The target is a bacterial calcium-binding protein.

Target sequence: MQAVLVDVEPDDEIAAFETWSEHLKKVLSFPFNAKVAEFQETGPLRTDEQVTLEGITSVEDLYGILVKVKHERRGYDFPLCDLEATDSKSPNYGFLRNYVVWFANR

Starting antibody Fv, numbered sequentially along each chain: VH: EVQLQQSGAELVRAGSSVKMSCKASGYTSTRYYINWVKQRPGQGLEWIGYIDLDRGRTKYNEKFKGKTTLTVDKSSSTAYMQLRSLTSEDSAVYFCARGMAPVPTGGLDYWGQGTTLTVSS VL: DIQMTQTTSSLSASLGDRVTISCRASQDIDDKLNWYQQKPDGTVSLLIYYSDELYSGVPSRFSGSGSGTDYSLTISNLEQEDIATYFCQQSESSPATFGGGTKLEIK

All structures and binding effects here are computed predictions, with no experimental measurements behind them.

## Step 1

Q: What comes of heavy-chain P104F in CDR-H3 with light-chain E53H/Y55H in CDR-L2?

A: Predicted binding is about unchanged, so the starting antibody remains the working design. Heavy-chain Phe104 keeps proline's contacts with target Tyr63 and Leu66 and also reaches Asp77, Phe78 and Pro79. Light-chain His53 rests on target Pro44 but gives up a salt bridge to Arg74 and a hydrogen bond to Tyr76, while light-chain position 55 loses a faint contact. Gains and losses may cancel.

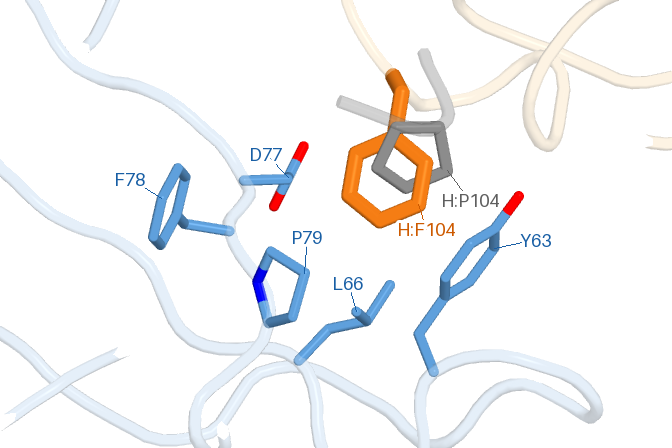
Heavy-chain P104F, with the old side chain gray, the new one orange, and target Tyr63, Leu66, Asp77, Phe78 and Pro79 blue. Throughout, dashed lines are the polar contacts of just the one model drawn; a bond that most other predictions lack is treated as absent in the text.

## Step 2

Q: How does heavy-chain D52N, which removes a charge from CDR-H2, fare?

A: It ranks about the same and is not kept. The amide still lies against target Leu62 and adds packing and a hydrogen bond with Asp61. Elsewhere, salt bridges to target Asp82 and Glu41 disappear, possibly offsetting that.

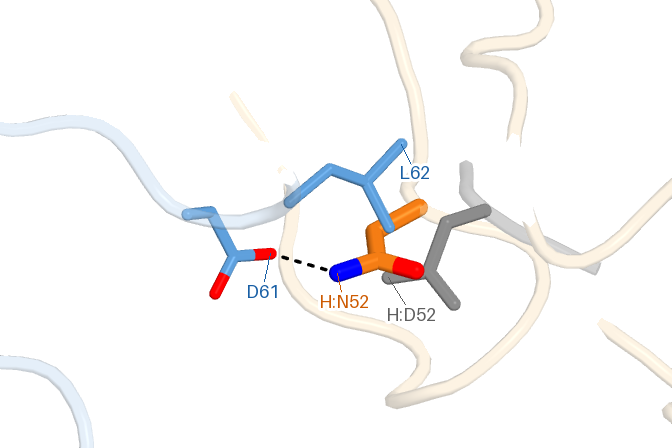
Heavy-chain D52N beside target Asp61 and Leu62.

## Step 3

Q: What does light-chain Y50E do in CDR-L2?

A: Predicted affinity falls, and the swap is dropped. Glutamate preserves the backbone hydrogen bond to target Arg74 but loses the ring's packing against Tyr76. Light-chain Asp31 also loses its salt bridge to target Arg74. An aromatic surface seems more useful here than another acid.

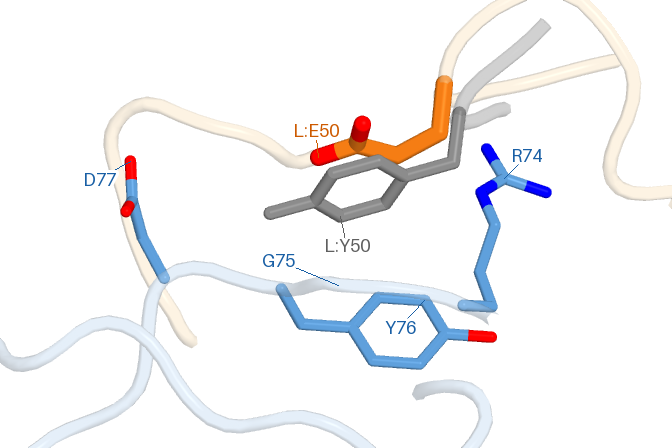
Light-chain Y50E with target Arg74 through Asp77.

## Step 4

Q: What follows from heavy-chain Y32N/R57I, in CDR-H1 and CDR-H2, plus Y49F in the light-chain framework?

A: The combination ranks worse and is set aside. Heavy-chain Asn32 loses tyrosine's hydrogen bond to target Glu41. Heavy-chain Ile57, short and uncharged, forfeits arginine's salt bridge to target Glu13 and its packing against Asp61. Light-chain Phe49 still covers target Gly43 and Pro44, making the heavy-chain swaps likelier causes, though neither is isolated.

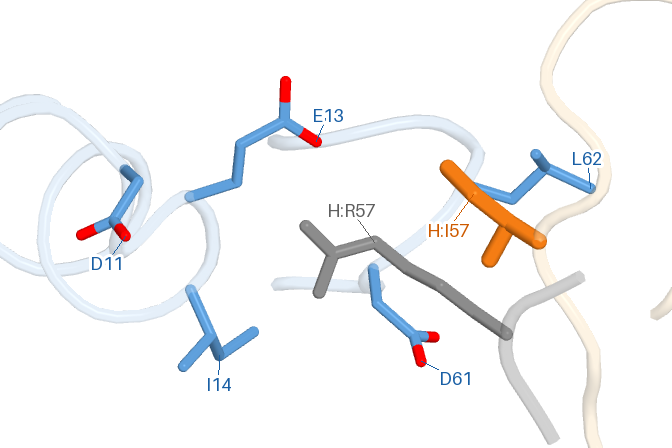
Heavy-chain R57I near target Glu13, Ile14, Asp61 and Leu62.

## Step 5

Q: How does heavy-chain Y32D combine with light-chain E53R/S94Y?

A: The result is a predicted loss, and the working design stands. Heavy-chain Asp32 no longer bonds to target Glu41. Light-chain Arg53 keeps a hydrogen bond to target Tyr76, but puts a positive charge beside Arg74 where there was a salt bridge. In CDR-L3, light-chain Tyr94 gains a hydrogen bond to target Glu60, while heavy-chain Tyr33 loses its own. Repulsion and lost bonds plausibly outweigh the addition.

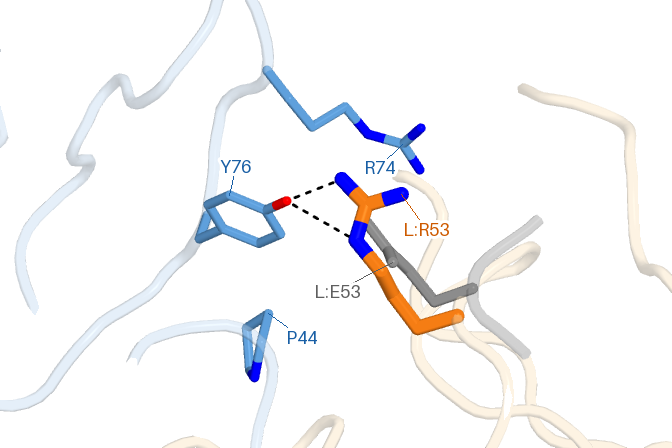
Light-chain E53R with target Pro44, Arg74 and Tyr76.

## Step 6

Q: What happens with the conservative light-chain swap K32R in CDR-L1?

A: Predicted affinity holds roughly level, and lysine stays. Either side chain forms a salt bridge with target Asp77. Arginine adds a hydrogen bond to the target's Gly75 backbone, but light-chain Asp30 loses its bridge to target Lys68, suggesting an even trade.

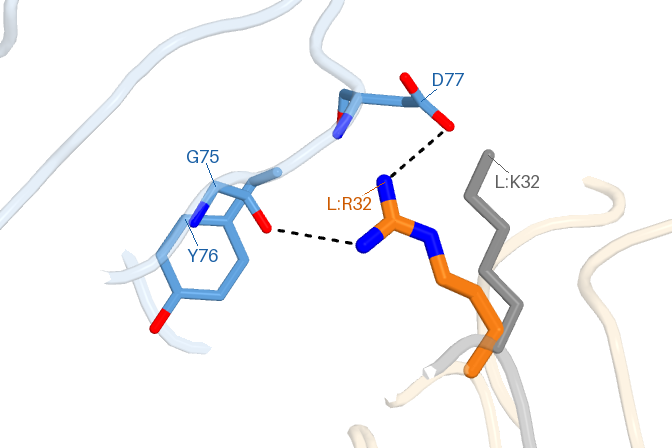
Light-chain K32R beside target Gly75, Tyr76 and Asp77.

## Step 7

Q: What is the effect of heavy-chain R98P in CDR-H3 with light-chain Y49D/S51V?

A: The design ranks far worse and is discarded. Beforehand, heavy-chain Arg98 pairs with target Glu41, light-chain Tyr49 lies over target Gly43 and Pro44, and light-chain Ser51 hydrogen-bonds to target Arg74. Each swap removes the chemistry behind one of these contacts, and proline may distort the loop. The new complex cannot be modelled reliably, however, so the cause remains uncertain.

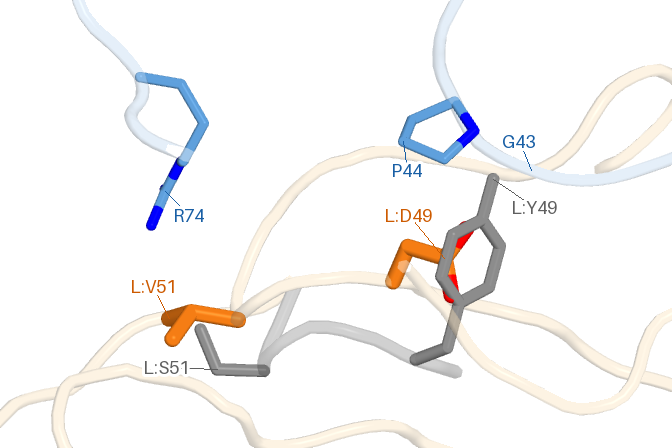
Light-chain Y49D/S51V with target Gly43, Pro44 and Arg74.

## Step 8

Q: How does heavy-chain R55W in CDR-H2 compare with the working design?

A: It is predicted to diminish binding, so arginine remains. Arginine forms a salt bridge with target Glu13 despite sitting near the like charge of target Arg106. Tryptophan loses that bridge and only grazes Arg106, and light-chain Glu53 loses its bridge to target Arg74. The charge pairing appears worth more than relief from repulsion.

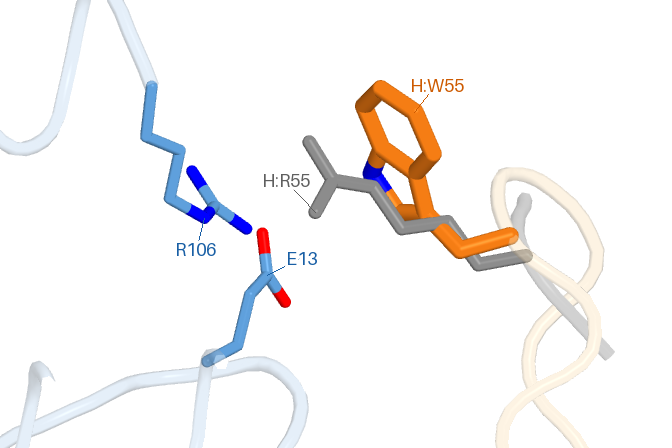
Heavy-chain R55W near target Glu13 and Arg106.

## Step 9

Q: What does heavy-chain Y33I do in CDR-H1?

A: Predicted binding is reduced, and tyrosine is retained. Its ring fits against target Glu60, Leu62 and Tyr63, and it hydrogen-bonds to Glu60 and the Leu62 backbone. Isoleucine keeps only the Leu62 packing, probably because it has neither a broad ring nor a hydroxyl.

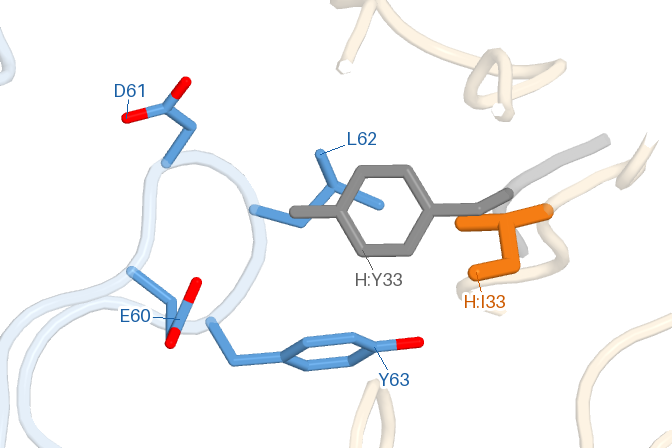
Heavy-chain Y33I with target Glu60 through Tyr63.

## Step 10

Q: What does heavy-chain V103Y do in CDR-H3?

A: Predicted affinity rises, and this becomes the working design. Valine only brushes target Asp77 and Phe78. Tyrosine reaches across target Gly43, Pro44, Tyr76 and Phe78 and hydrogen-bonds to the Leu45 backbone. Covering this largely nonpolar patch likely explains the gain, even though light-chain Tyr49 stops packing against target Gly43.

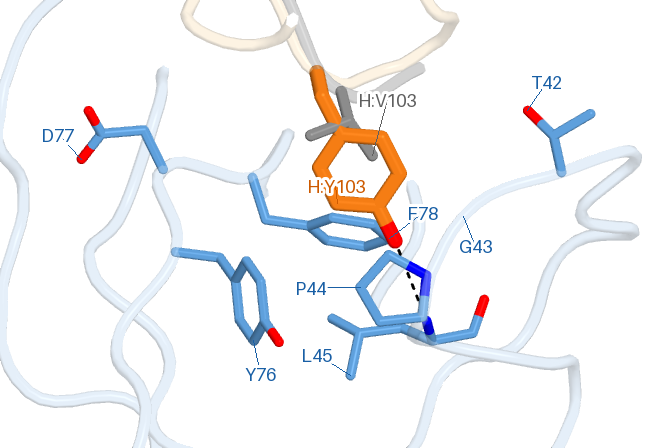
Heavy-chain V103Y among target Gly43, Pro44, Leu45, Tyr76 and Phe78.

## Step 11

Q: How does heavy-chain Y32L fare on its own?

A: It ranks worse and is not adopted. In the current working design, heavy-chain Tyr32 merely skims target Leu62 and Tyr63, and leucine skims Leu62, so direct contacts explain little. Heavy-chain Arg57 loses a hydrogen bond to the target's Asp61 backbone, hinting at an indirect effect on loop placement.

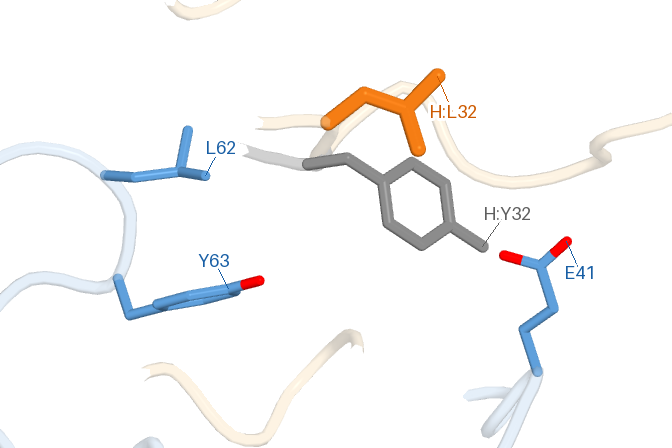
Heavy-chain Y32L with target Glu41, Leu62 and Tyr63.

## Step 12

Q: What comes of heavy-chain D54Q in CDR-H2 with light-chain E53H/S94Y?

A: The set is predicted to boost binding, and all three swaps join the working design. Heavy-chain Gln54, longer than aspartate, turns a faint contact with target Leu62 into packing and hydrogen-bonds to Arg106. Light-chain His53 keeps glutamate's hydrogen bond to target Tyr76 while laying its ring against Pro44 and Tyr76. Light-chain Tyr94 bonds to target Glu60, where serine had no stable contact. Both light-chain swaps appeared earlier in sets that brought no gain, and no single swap can take the credit.

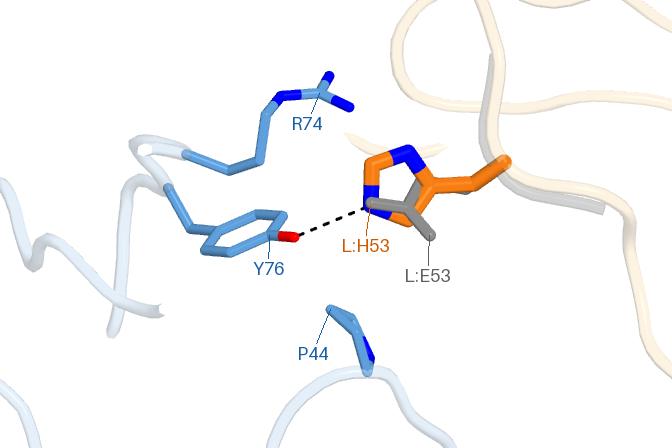
Light-chain E53H beside target Pro44, Arg74 and Tyr76.

## Step 13

Q: What follows from heavy-chain Y33W/Y103G/T105N?

A: A large predicted loss follows, and none is kept. Heavy-chain Trp33 still meets target Leu62 and Tyr63 but lacks tyrosine's hydrogen bonds. Heavy-chain Gly103 vacates target Gly43, Pro44 and Phe78 and loses the bond to Leu45. Heavy-chain Asn105 stays against target Asp77, now bonding to its backbone. Steps 9 and 10 point toward the two missing tyrosines, though their shares are unknown.

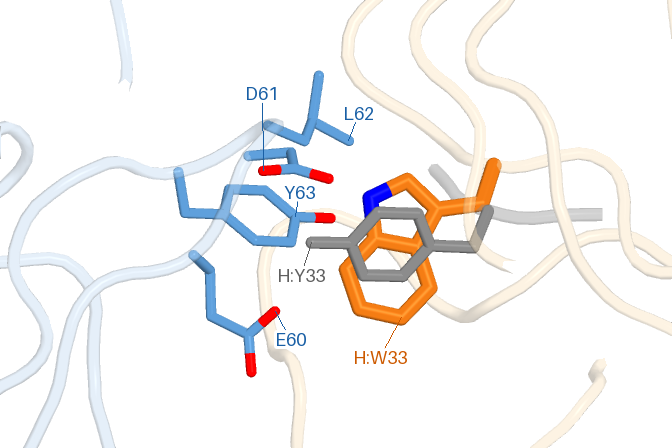
Heavy-chain Y33W with target Glu60 through Tyr63.

## Step 14

Q: Where does heavy-chain Y32F/Q54R/P104Y rank?

A: It ranks worse, leaving the working design intact. Heavy-chain Tyr104 has no lasting target contact, whereas proline nestles against target Glu60, Tyr63 and Leu66. Heavy-chain Arg54 gains a salt bridge to target Glu13 but exchanges the hydrogen bond to Arg106 for a like-charge encounter. Heavy-chain position 32 stays peripheral. Lost packing and repulsion may both contribute, although step 1 shows that an aromatic ring at 104 can make contacts in another setting.

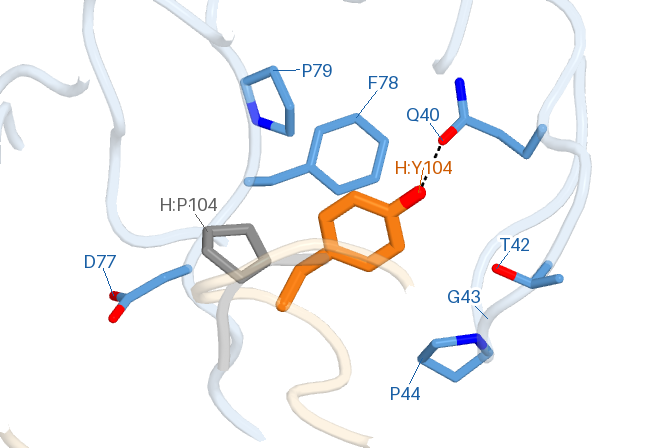
Heavy-chain P104Y, with the old binder overlaid on the new pose, and target Gln40, Thr42 through Pro44, and Asp77 through Pro79.

## Step 15

Q: What happens with heavy-chain Y33L?

A: Predicted affinity falls, so tyrosine stays. Leucine holds on to target Leu62 but loses the Tyr63 packing and the hydrogen bonds to Glu60 and the Asp61 and Leu62 backbones. The parallel with isoleucine suggests that hydrophobicity alone does not satisfy this acidic loop.

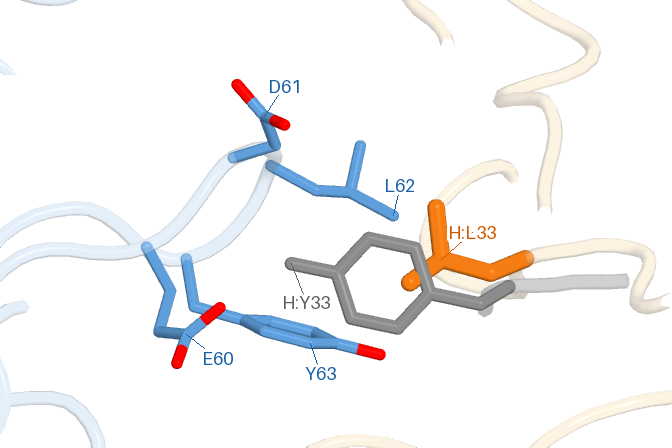
Heavy-chain Y33L beside target Glu60 through Tyr63.

## Step 16

Q: What is the effect of heavy-chain Y103F, which removes a hydroxyl?

A: Predicted binding is improved, and the swap is carried forward. Phenylalanine gives up the hydrogen bond to the target's Leu45 backbone, keeps Gly43 and Pro44, and meets Tyr76 in place of Phe78. Nearby, heavy-chain Met100 and Ala101 gain contacts with target Thr42, while some other CDR-H3 contacts lapse. The ring seems to be what matters, and losing the hydroxyl may let the loop settle more favorably.

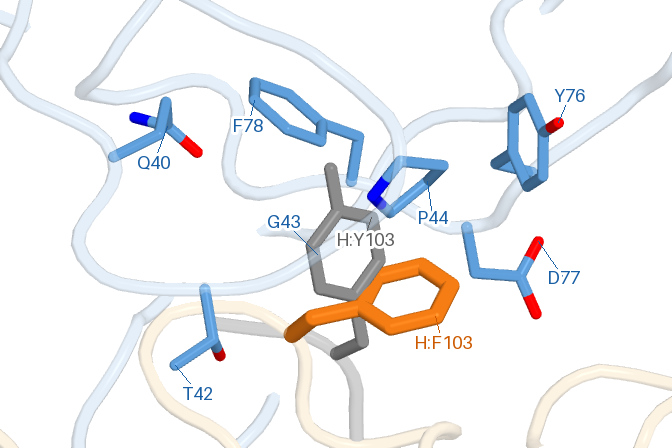
Heavy-chain Y103F among target Thr42, Gly43, Pro44, Tyr76 and Phe78.

## Step 17

Q: How does heavy-chain K59R/P102H/F103H, spanning CDR-H2 and CDR-H3, fare?

A: Predicted affinity falls sharply, and the swaps are rejected. Heavy-chain His102 keeps target Gln40 but loses proline's contact with Tyr63. Heavy-chain His103 leaves target Gly43 and Tyr76, resting on Pro44 and Phe78 and bonding to the Asp77 backbone. Heavy-chain position 59 has no consistent target contact either way. Polar rings and the loss of proline's rigidity may unsettle CDR-H3, but these effects cannot be separated.

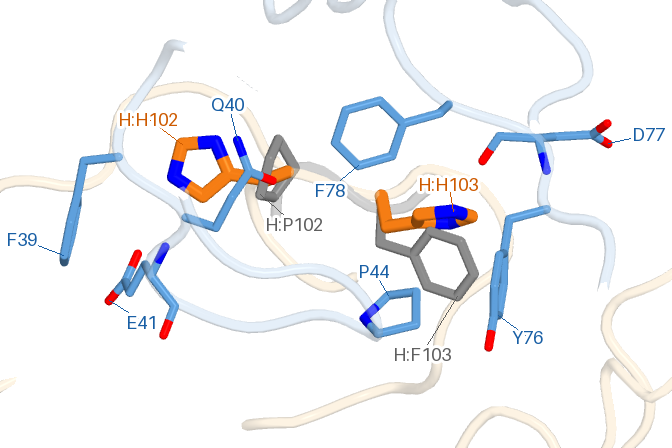
Heavy-chain P102H/F103H with target Gln40, Pro44, Tyr76, Asp77 and Phe78.

## The resulting design

The best design comes from step 16 and ranks far better than the start. It carries heavy-chain D54Q/V103F and light-chain E53H/S94Y.

Final sequence: VH: EVQLQQSGAELVRAGSSVKMSCKASGYTSTRYYINWVKQRPGQGLEWIGYIDLQRGRTKYNEKFKGKTTLTVDKSSSTAYMQLRSLTSEDSAVYFCARGMAPFPTGGLDYWGQGTTLTVSS VL: DIQMTQTTSSLSASLGDRVTISCRASQDIDDKLNWYQQKPDGTVSLLIYYSDHLYSGVPSRFSGSGSGTDYSLTISNLEQEDIATYFCQQSESYPATFGGGTKLEIK

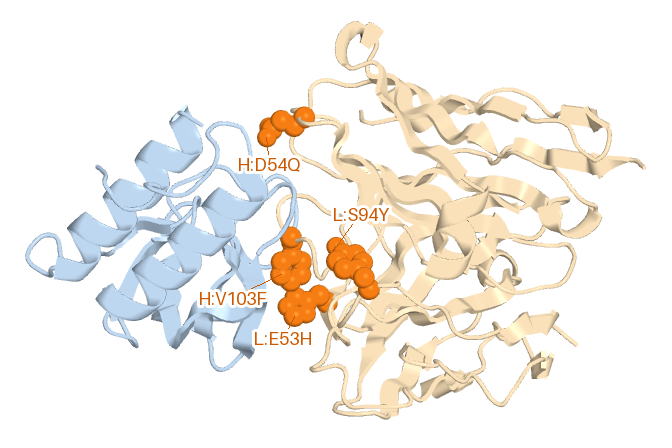
The whole final complex, with the target pale blue, the binder pale orange and side chains that differ from the start as orange spheres.

For this target, the predictions favor an aromatic ring at heavy-chain 103, with phenylalanine the best tried, over target Gly43, Pro44 and Tyr76. They also favor heavy-chain Tyr33 for packing and hydrogen bonding along target Glu60 to Tyr63, light-chain Tyr50 against target Tyr76, and heavy-chain Arg55 opposite target Glu13. Heavy-chain Tyr32 is worth keeping despite its sparse contacts.

Heavy-chain Gln54 and light-chain His53 and Tyr94, all able to hydrogen-bond, are favored as a group. Support for heavy-chain Pro102 and Pro104 against target Tyr63, heavy-chain Arg57 and Arg98 opposite target Glu13 and Glu41, and a ring at light-chain 49 rests on modelled contacts and combined swaps. The modelled interface also matches light-chain aspartates to target Lys68 and Arg74, and a positive charge at light-chain 32 to target Asp77.

The predictions disfavor aliphatic replacements for heavy-chain Tyr32 or Tyr33, an acid at light-chain 50 and tryptophan at heavy-chain 55. Less certainly, they argue against glycine or histidine at heavy-chain 103 and against added positive charge beside target Arg74 or Arg106.